# A nanobody against an ArsR/SmtB family transcription factor

A tryptophan, with its broad indole ring, is the most distinctive residue of this site. It sits on a strand of an ArsR/SmtB family transcription factor from Actinomycetes, near a short loop and a patch of helical surface. The binder is a nanobody of 125 residues.

Target sequence: MANDPFAILADPVRRRILELLVGAERPAGELVKVIGDEFGIGQPAVSMQLRTLREAGCCRVRAVGSTRWYGLESAGLQGVAQWLAGLSGEPNGQSQTE

Starting nanobody: DVQLVESGGGLVQPGGSLRLSCAASGRPISTYTMGWFRQAPGKEREFVVAINPFETAYDAVSLEGRFTISRDNAKNTVYLQINSLRPEDTAVYYCASLYYSPDDDGRQKFTPLYWGQGTLVTVSS

The two are predicted to dock like this:
């Protein structure tokens, strides 16, 4: 339950962090500033959300010099992606073109 | 999946200006670094400019600031303003979405993810 990806994705702050990681690795300070400004929350709150995402396998962190860089970890989201694809159902009508 | 379509190329005179557009579809570009590359006849494709989601621009030093990138996330579109055009600017210009990360030395690394088909700019003498 604590690492349930649906519960992880229910939080708008965590969803926004993940969106920012789609096209780039980003340093922790950038995420703290951008997310903090956007949601009106302080650094400890943003840092806690980053920790929650990392512990859930939804992002990863690496050190480059003295800076920690966050990247998207898609493995933690695979189950949700597959579940959503199953719900959409792929009608065979379009694919019948031979 | 991001699909990119460039437009705005054409024939221009030296000293003129031109604005290229890159319309994106499939996904919002708001989280991507977007960039422009160009390939002159007989040369390799070269980096021109990029802009990150927070509007920080990165340009090739050799282009002397004549190339300005901008983005309009609401229209899912990226622009390239080219000023003081010279014959050596004749090239096919490509829009790209880029994955930004630092390399092990902390230098910027832009890895192309998706490319457009290109738009031709010809600067006649």

Numbering runs sequentially along each chain rather than following an antibody scheme. All structures and binding effects here are computed by a model, not measured.

At the start, the binder's CDR1 touches the target's Glu19 and Val22, while CDR2 meets Leu20, Arg26, Glu30 and Val34. CDR3 follows the target's loop from Gly23 to Glu25 and reaches the strand residues Arg62, Val64 and Trp69. Each variant alters the running best and is compared with it.

## The CDR1 edge and the CDR3 contacts

Introducing Arg27 to Leu into CDR1 lowers the binder's predicted affinity. Arg27 has no lasting contact with the target, yet with leucine the model cannot place the binder reliably. The contacts do not explain this loss.

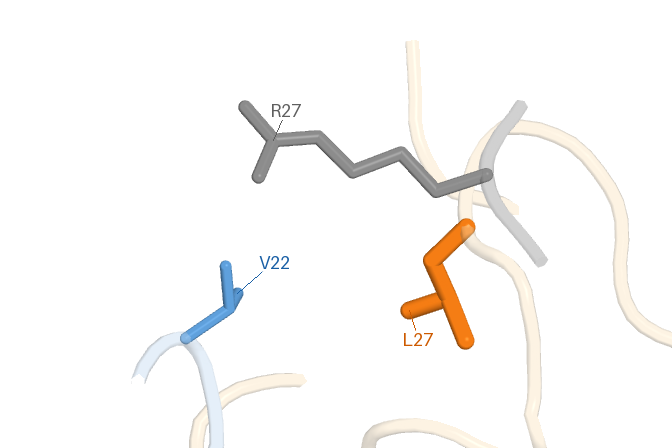
Arg27 to Leu near the target's Val22, overlaid on the earlier pose, with the old side chain gray, the new one orange and target residues blue. These views use one predicted model apiece and draw its polar contacts as dashes; the text goes by what most predictions agree on, which may be fewer bonds.

Think of Pro102 to Glu, in CDR3, as a downgrade to predicted binding. Proline rests against the target's Val64 and Trp69, and its backbone hydrogen-bonds to Arg62. Glutamate leaves the binding mode uncertain, perhaps because a flexible, charged chain cannot stand in for a rigid, nonpolar ring.

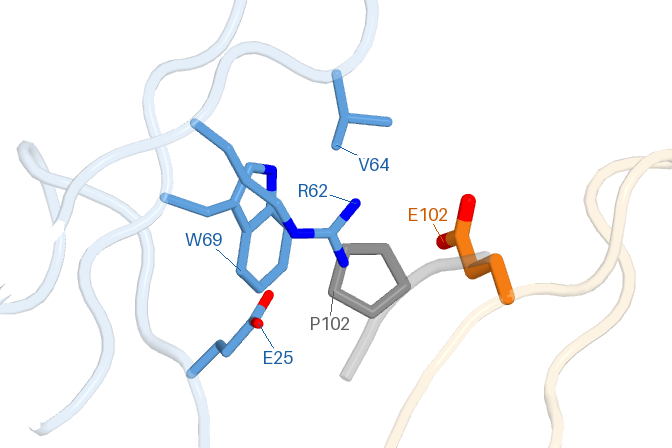
Pro102 to Glu, overlaid on the earlier pose, with the target's Glu25, Arg62, Val64 and Trp69.

Per the model, binding after Tyr100 to Phe and Ser101 to Asp, both in CDR3, moves downward. Tyr100 forms backbone-to-backbone hydrogen bonds with the target's Gly23 and Glu25, and Ser101 touches Glu25. No dependable arrangement emerges for the variant. Aspartate may repel Glu25, but the two replacements cannot be judged separately.

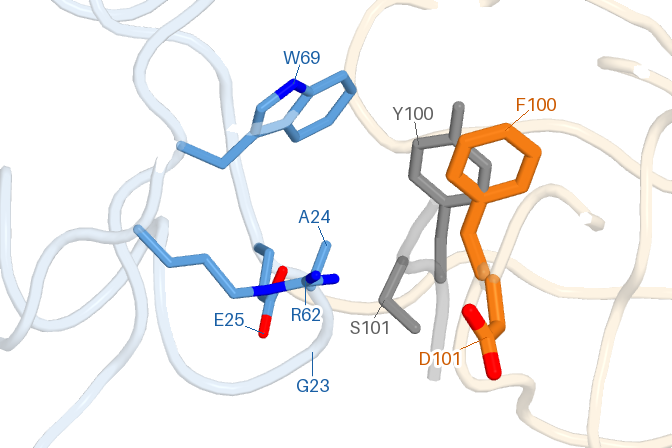
Tyr100 to Phe and Ser101 to Asp, overlaid on the earlier pose, with the target's Gly23, Glu25 and Trp69.

Introducing Tyr99 to Phe into CDR3 weakens predicted binding. Tyr99 lies along the target's Gly23, Ala24 and Glu25, whereas the phenylalanine variant has no clear placement. Only the hydroxyl is removed, so that group appears to matter. The starting design remains the running best.

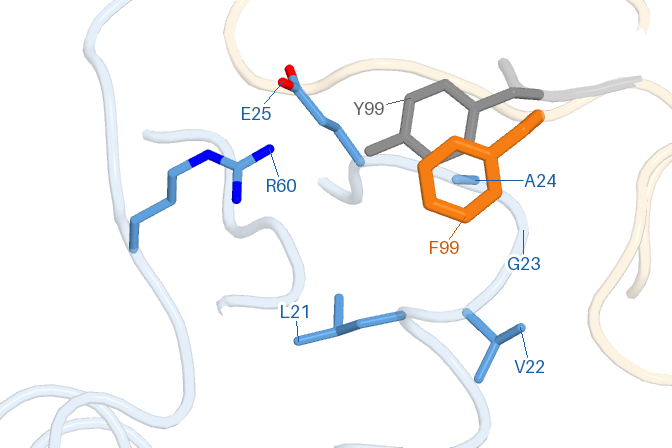
Tyr99 to Phe, overlaid on the earlier pose, beside the target's residues Leu21 to Glu25.

## CDR2 and the far end of CDR3

Think of Pro53 to Met, in CDR2, as a large upgrade to predicted binding. Proline touches the target's Arg26, while methionine reaches Leu20, and the binder's Tyr99 gains a hydrogen bond to the backbone of Glu25. A flexible, nonpolar chain plausibly suits this helical leucine. Met53 is carried forward.

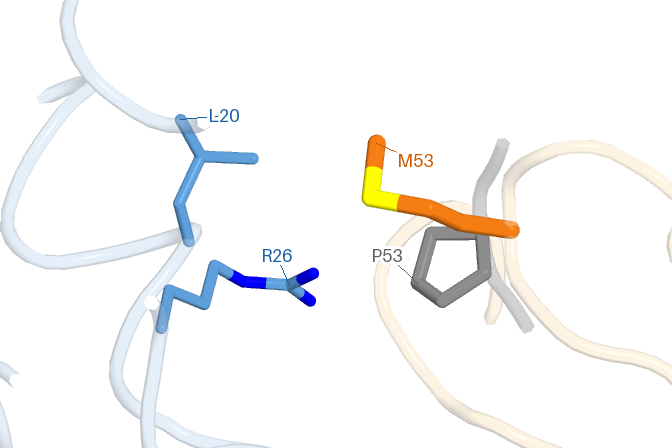
Pro53 to Met, with the target's Leu20 and Arg26.

Per the model, binding after Asp104 to Tyr, in CDR3, moves sharply downward. Aspartate only grazes the target's Arg62 and Val64. Tyrosine finds no stable partner, and the binder docks differently. A small acid may suit the neighbourhood of Arg62 better than a bulky ring.

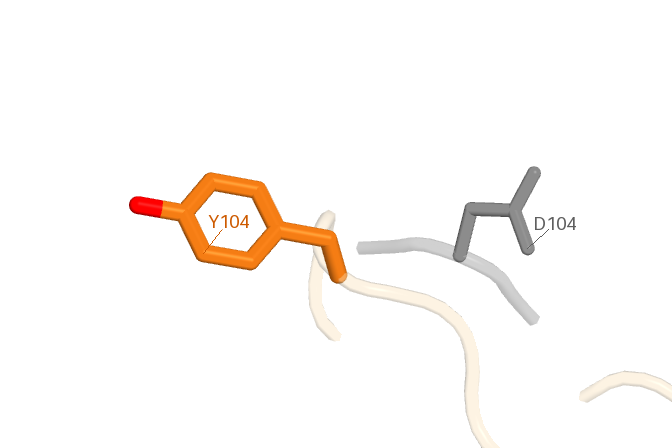
Asp104 to Tyr, with the old binder overlaid on the new pose and no target residue near enough to draw.

## Around the target's loop

Introducing Tyr100 to Lys leaves predicted affinity about the same. The backbone bonds to the target's Gly23 and Glu25 persist, as does contact with Ala24. Lysine gives up Trp69 and forms a salt bridge with Glu30, but also approaches the positive Arg26, so these effects may cancel. The running best keeps tyrosine.

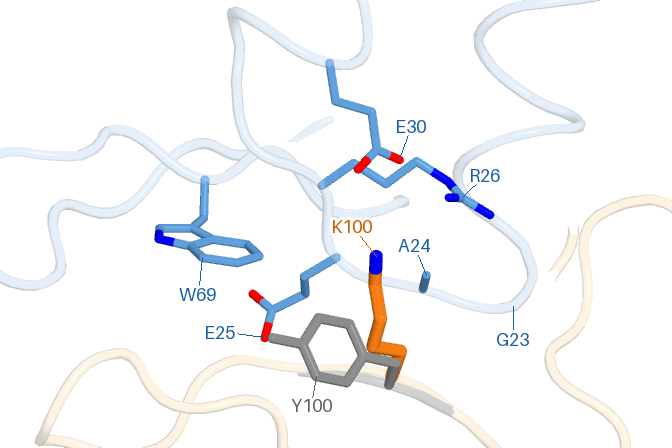
Tyr100 to Lys, with the target's Ala24, Arg26, Glu30 and Trp69.

Think of Pro28 to Ser with Tyr32 to Phe, both in CDR1, as an upgrade to modelled binding. Neither residue at position 28 holds on to the target. Tyr32 touches only the target's Gly23 in the running best, while phenylalanine also covers Val22, a natural partner for a nonpolar ring. Meanwhile, the binder's Tyr99 loses its hydrogen bond to Glu25. Neither replacement can take the credit alone, and both are kept.

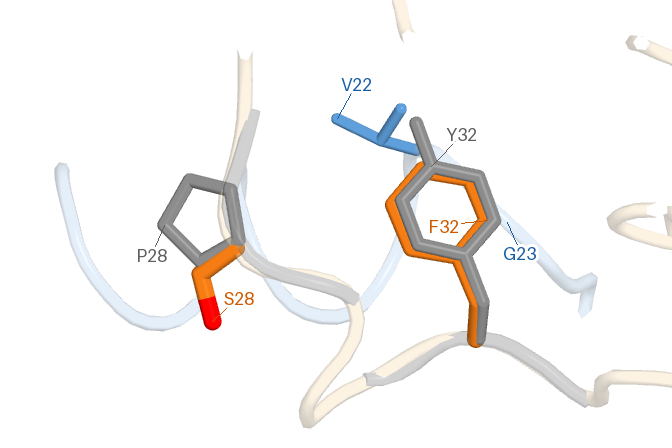
Pro28 to Ser and Tyr32 to Phe, with the target's Val22 and Gly23.

Per the model, binding after Tyr100 to Ser moves upward. Serine gives up the ring's contacts with the target's Ala24 and Trp69 but preserves the backbone bonds, and the binder's Pro102 now touches Glu25. The main chain seems to do the essential work here. Ser100 joins the running best.

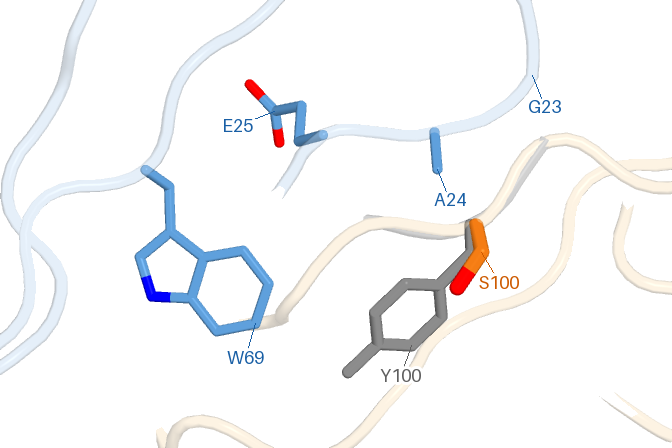
Tyr100 to Ser, with the target's Gly23, Ala24, Glu25 and Trp69.

Introducing Ser100 to Gln keeps predicted affinity roughly level. Glutamine makes the same backbone bonds with the target's loop and adds no contact, which suggests that small size alone is not serine's advantage. Serine stays.

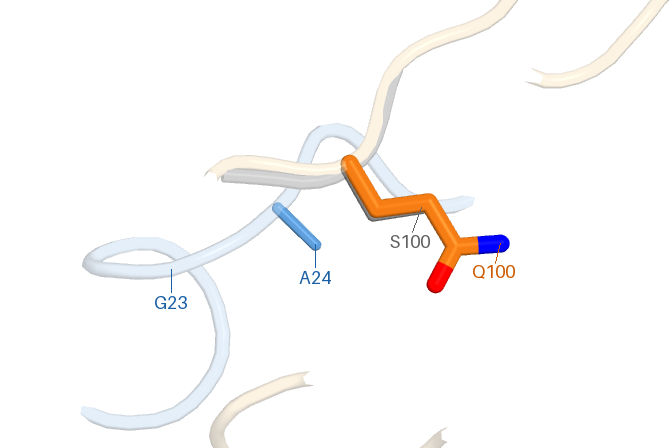
Ser100 to Gln, with the target's Gly23 and Ala24.

Think of Ser100 to Gly as a downgrade to computed binding. The backbone bonds survive, but the binder's Tyr99 loses contact with the target's Val22. Glycine's flexibility may loosen this stretch of CDR3.

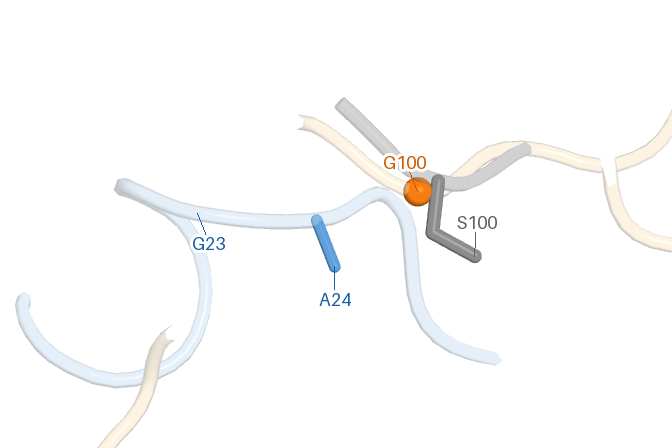
Ser100 to Gly, with the target's Gly23 and Ala24.

Per the model, binding after Tyr99 to Ala moves steeply downward. In the running best, tyrosine spans the target from Val22 to Glu25, and with alanine no convincing complex forms. A methyl group presumably covers too little of that surface.

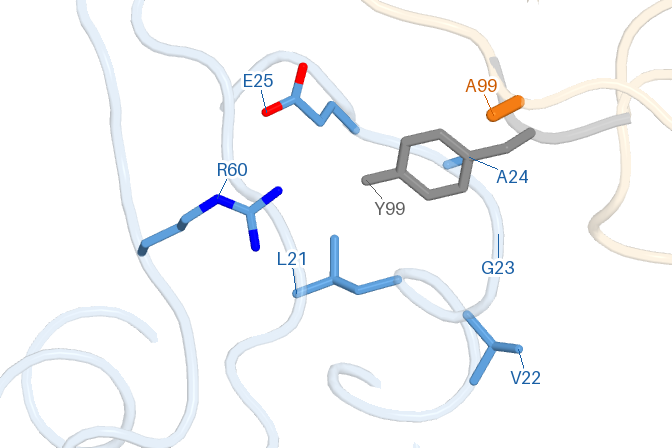
Tyr99 to Ala, beside the target's residues Leu21 to Glu25.

Introducing Phe32 to Asp into CDR1 reduces expected affinity. Phenylalanine leans on the target's Val22 and Gly23, while aspartate keeps neither contact. This uncharged patch probably offers little to a short, strongly hydrated acid.

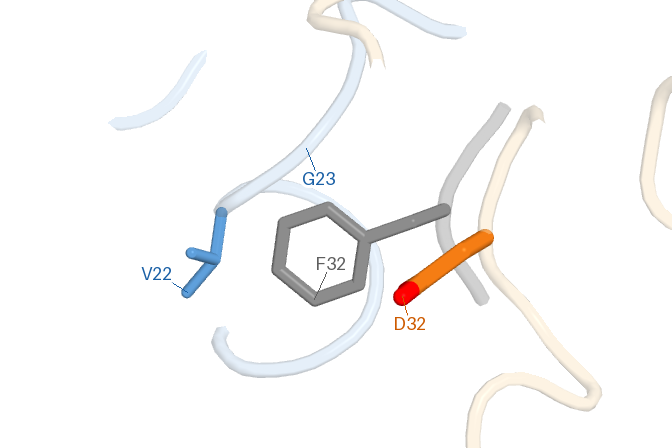
Phe32 to Asp, with the target's Val22 and Gly23.

Think of Ser100 to Gln with Ser101 to Arg as roughly neutral for predicted binding. Glutamine retains the backbone bonds. Arginine touches the target's Glu25, as serine does, and adds a salt bridge to it, while the binder's Asp104 pairs with the target's Arg62. However, Arg101 also nears the like-charged Arg62, and the binder's Pro102 leaves Glu25. Gains and costs seem to balance, and neither replacement is adopted.

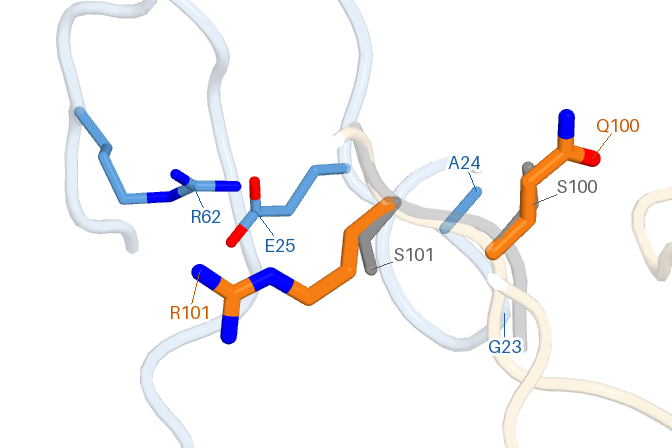
Ser100 to Gln and Ser101 to Arg, with the target's Gly23, Ala24, Glu25 and Arg62.

Per the model, binding after Ser101 to Arg and Pro102 to Lys moves far downward. Both original residues touch the target's Glu25, and proline also engages Trp69 and Arg62. The variant cannot be positioned with certainty. Because Arg101 is tolerated alongside Gln100, suspicion falls on losing proline or crowding positive charges near Arg62, though neither cause is isolated.

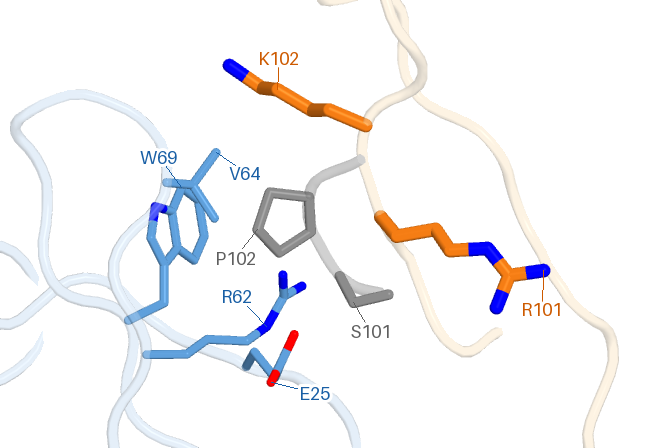
Ser101 to Arg and Pro102 to Lys, overlaid on the earlier pose, with the target's Glu25, Arg62, Val64 and Trp69.

Introducing Tyr99 to Ile greatly lowers predicted affinity. Tyrosine's broad contact with the target's loop gives way to an unresolved binding mode. Taken with phenylalanine and alanine, this suggests that the position needs both the flat ring and its hydroxyl.

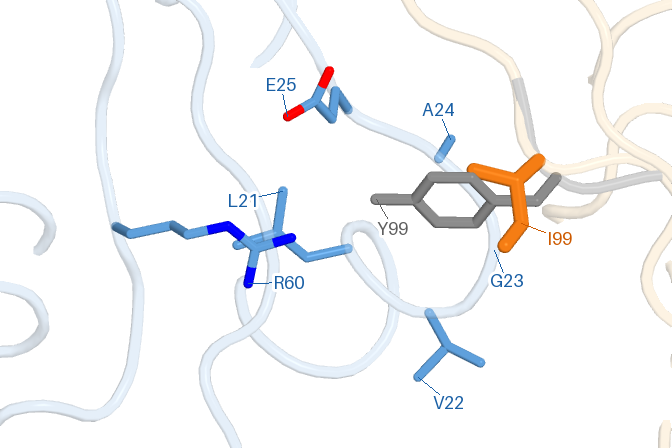
Tyr99 to Ile, beside the target's residues Leu21 to Glu25.

## The helical patch and the base of CDR3

Think of Met53 to Trp, in CDR2, as a large downgrade to predicted binding. Tryptophan retains the target's Leu20 and adds Arg26, Glu30 and Val34, but the binder's Phe54 loses Val34. The bulky indole may intrude on its neighbour's space, so touching more of the target need not mean fitting better.

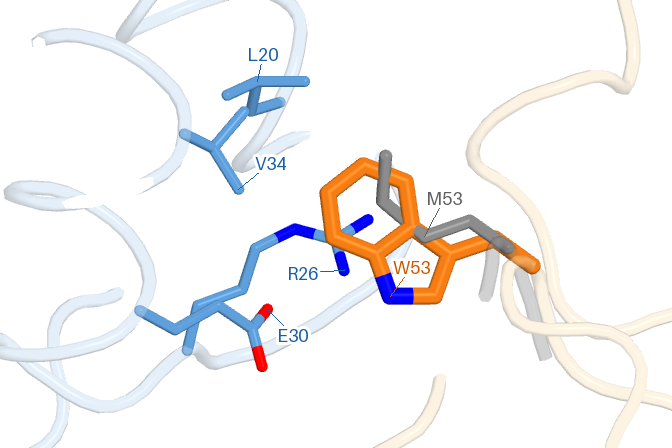
Met53 to Trp, with the target's Leu20, Arg26, Glu30 and Val34.

Per the model, binding after Met53 to Ala and Ser100 to Tyr moves strongly downward. Alanine loses the target's Leu20 and merely brushes Arg26. Tyrosine regains Ala24 and Trp69, and other contacts shift, with the binder's Tyr99 leaving Val22. Both replacements remove residues that improved earlier predictions, so both may contribute.

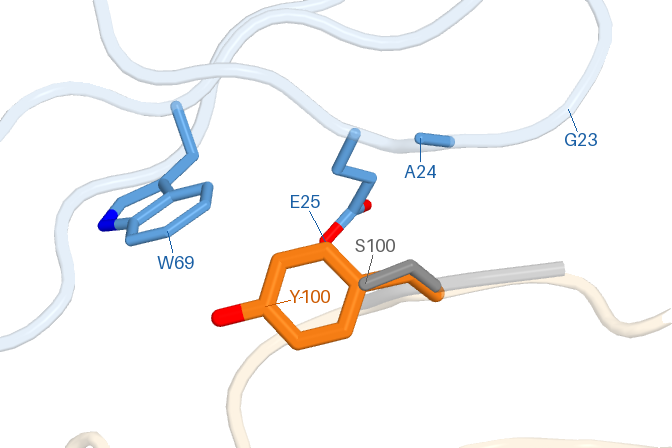
Ser100 to Tyr, with the target's Gly23, Ala24, Glu25 and Trp69.

Introducing Leu98 to Arg, near the base of CDR3, sharply lowers predicted affinity. Leucine makes only glancing contact with the target's Gly23, yet arginine leaves the model unsure of the complex. So faint a contact hardly explains the loss; leucine may instead support the shape of CDR3.

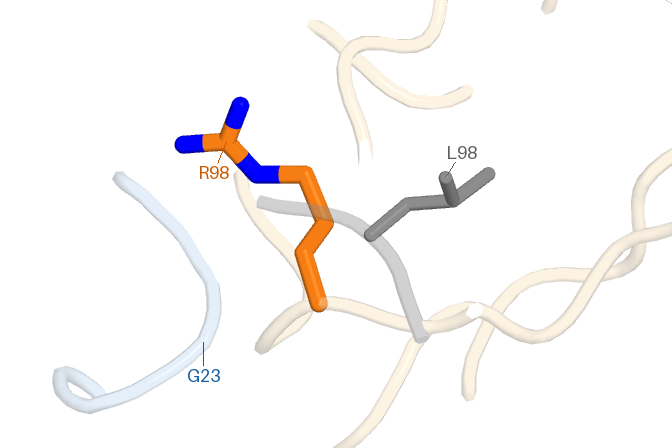
Leu98 to Arg, overlaid on the earlier pose, with the target's Gly23.

## The interface as a whole

The best design overall carries Pro28 to Ser, Tyr32 to Phe, Pro53 to Met and Tyr100 to Ser. Its predicted binding is far better than that of the starting nanobody, and the model is confident of its interface.

Final nanobody: DVQLVESGGGLVQPGGSLRLSCAASGRSISTFTMGWFRQAPGKEREFVVAINMFETAYDAVSLEGRFTISRDNAKNTVYLQINSLRPEDTAVYYCASLYSSPDDDGRQKFTPLYWGQGTLVTVSS

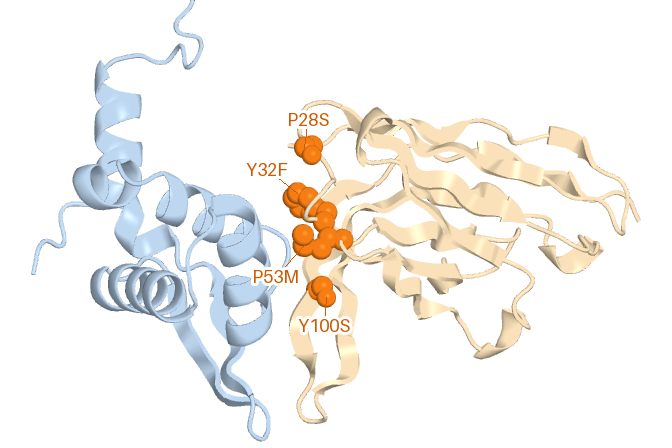
The final complex, with the target pale blue, the binder pale orange and the side chains that differ from the start as orange spheres.

The predictions favor a binder that follows the target's loop with CDR3. That means tyrosine at position 99, lying across Val22 to Glu25, and a polar residue such as serine or glutamine at 100, whose backbone bonds to Gly23 and Glu25. Ser101 and Pro102 continue the contact along Glu25, with proline also meeting Trp69 and Arg62.

On the helical side, the predictions favor nonpolar side chains that fit together: phenylalanine at binder position 32 against the target's Val22 and Gly23, methionine at 53 against Leu20, and Phe54 against Glu30 and Val34. The binder's Thr31 completes this edge by touching the target's Leu20 and hydrogen-bonding to Arg26 through the backbone.

They disfavor replacing the binder's Tyr99 or Pro102, or placing aspartate at 32, tryptophan at 53 or glycine at 100. New salt bridges bring no predicted gain where a like charge waits nearby. The binder's Arg27, Leu98 and Asp104 also seem best left alone, despite how little they touch the target.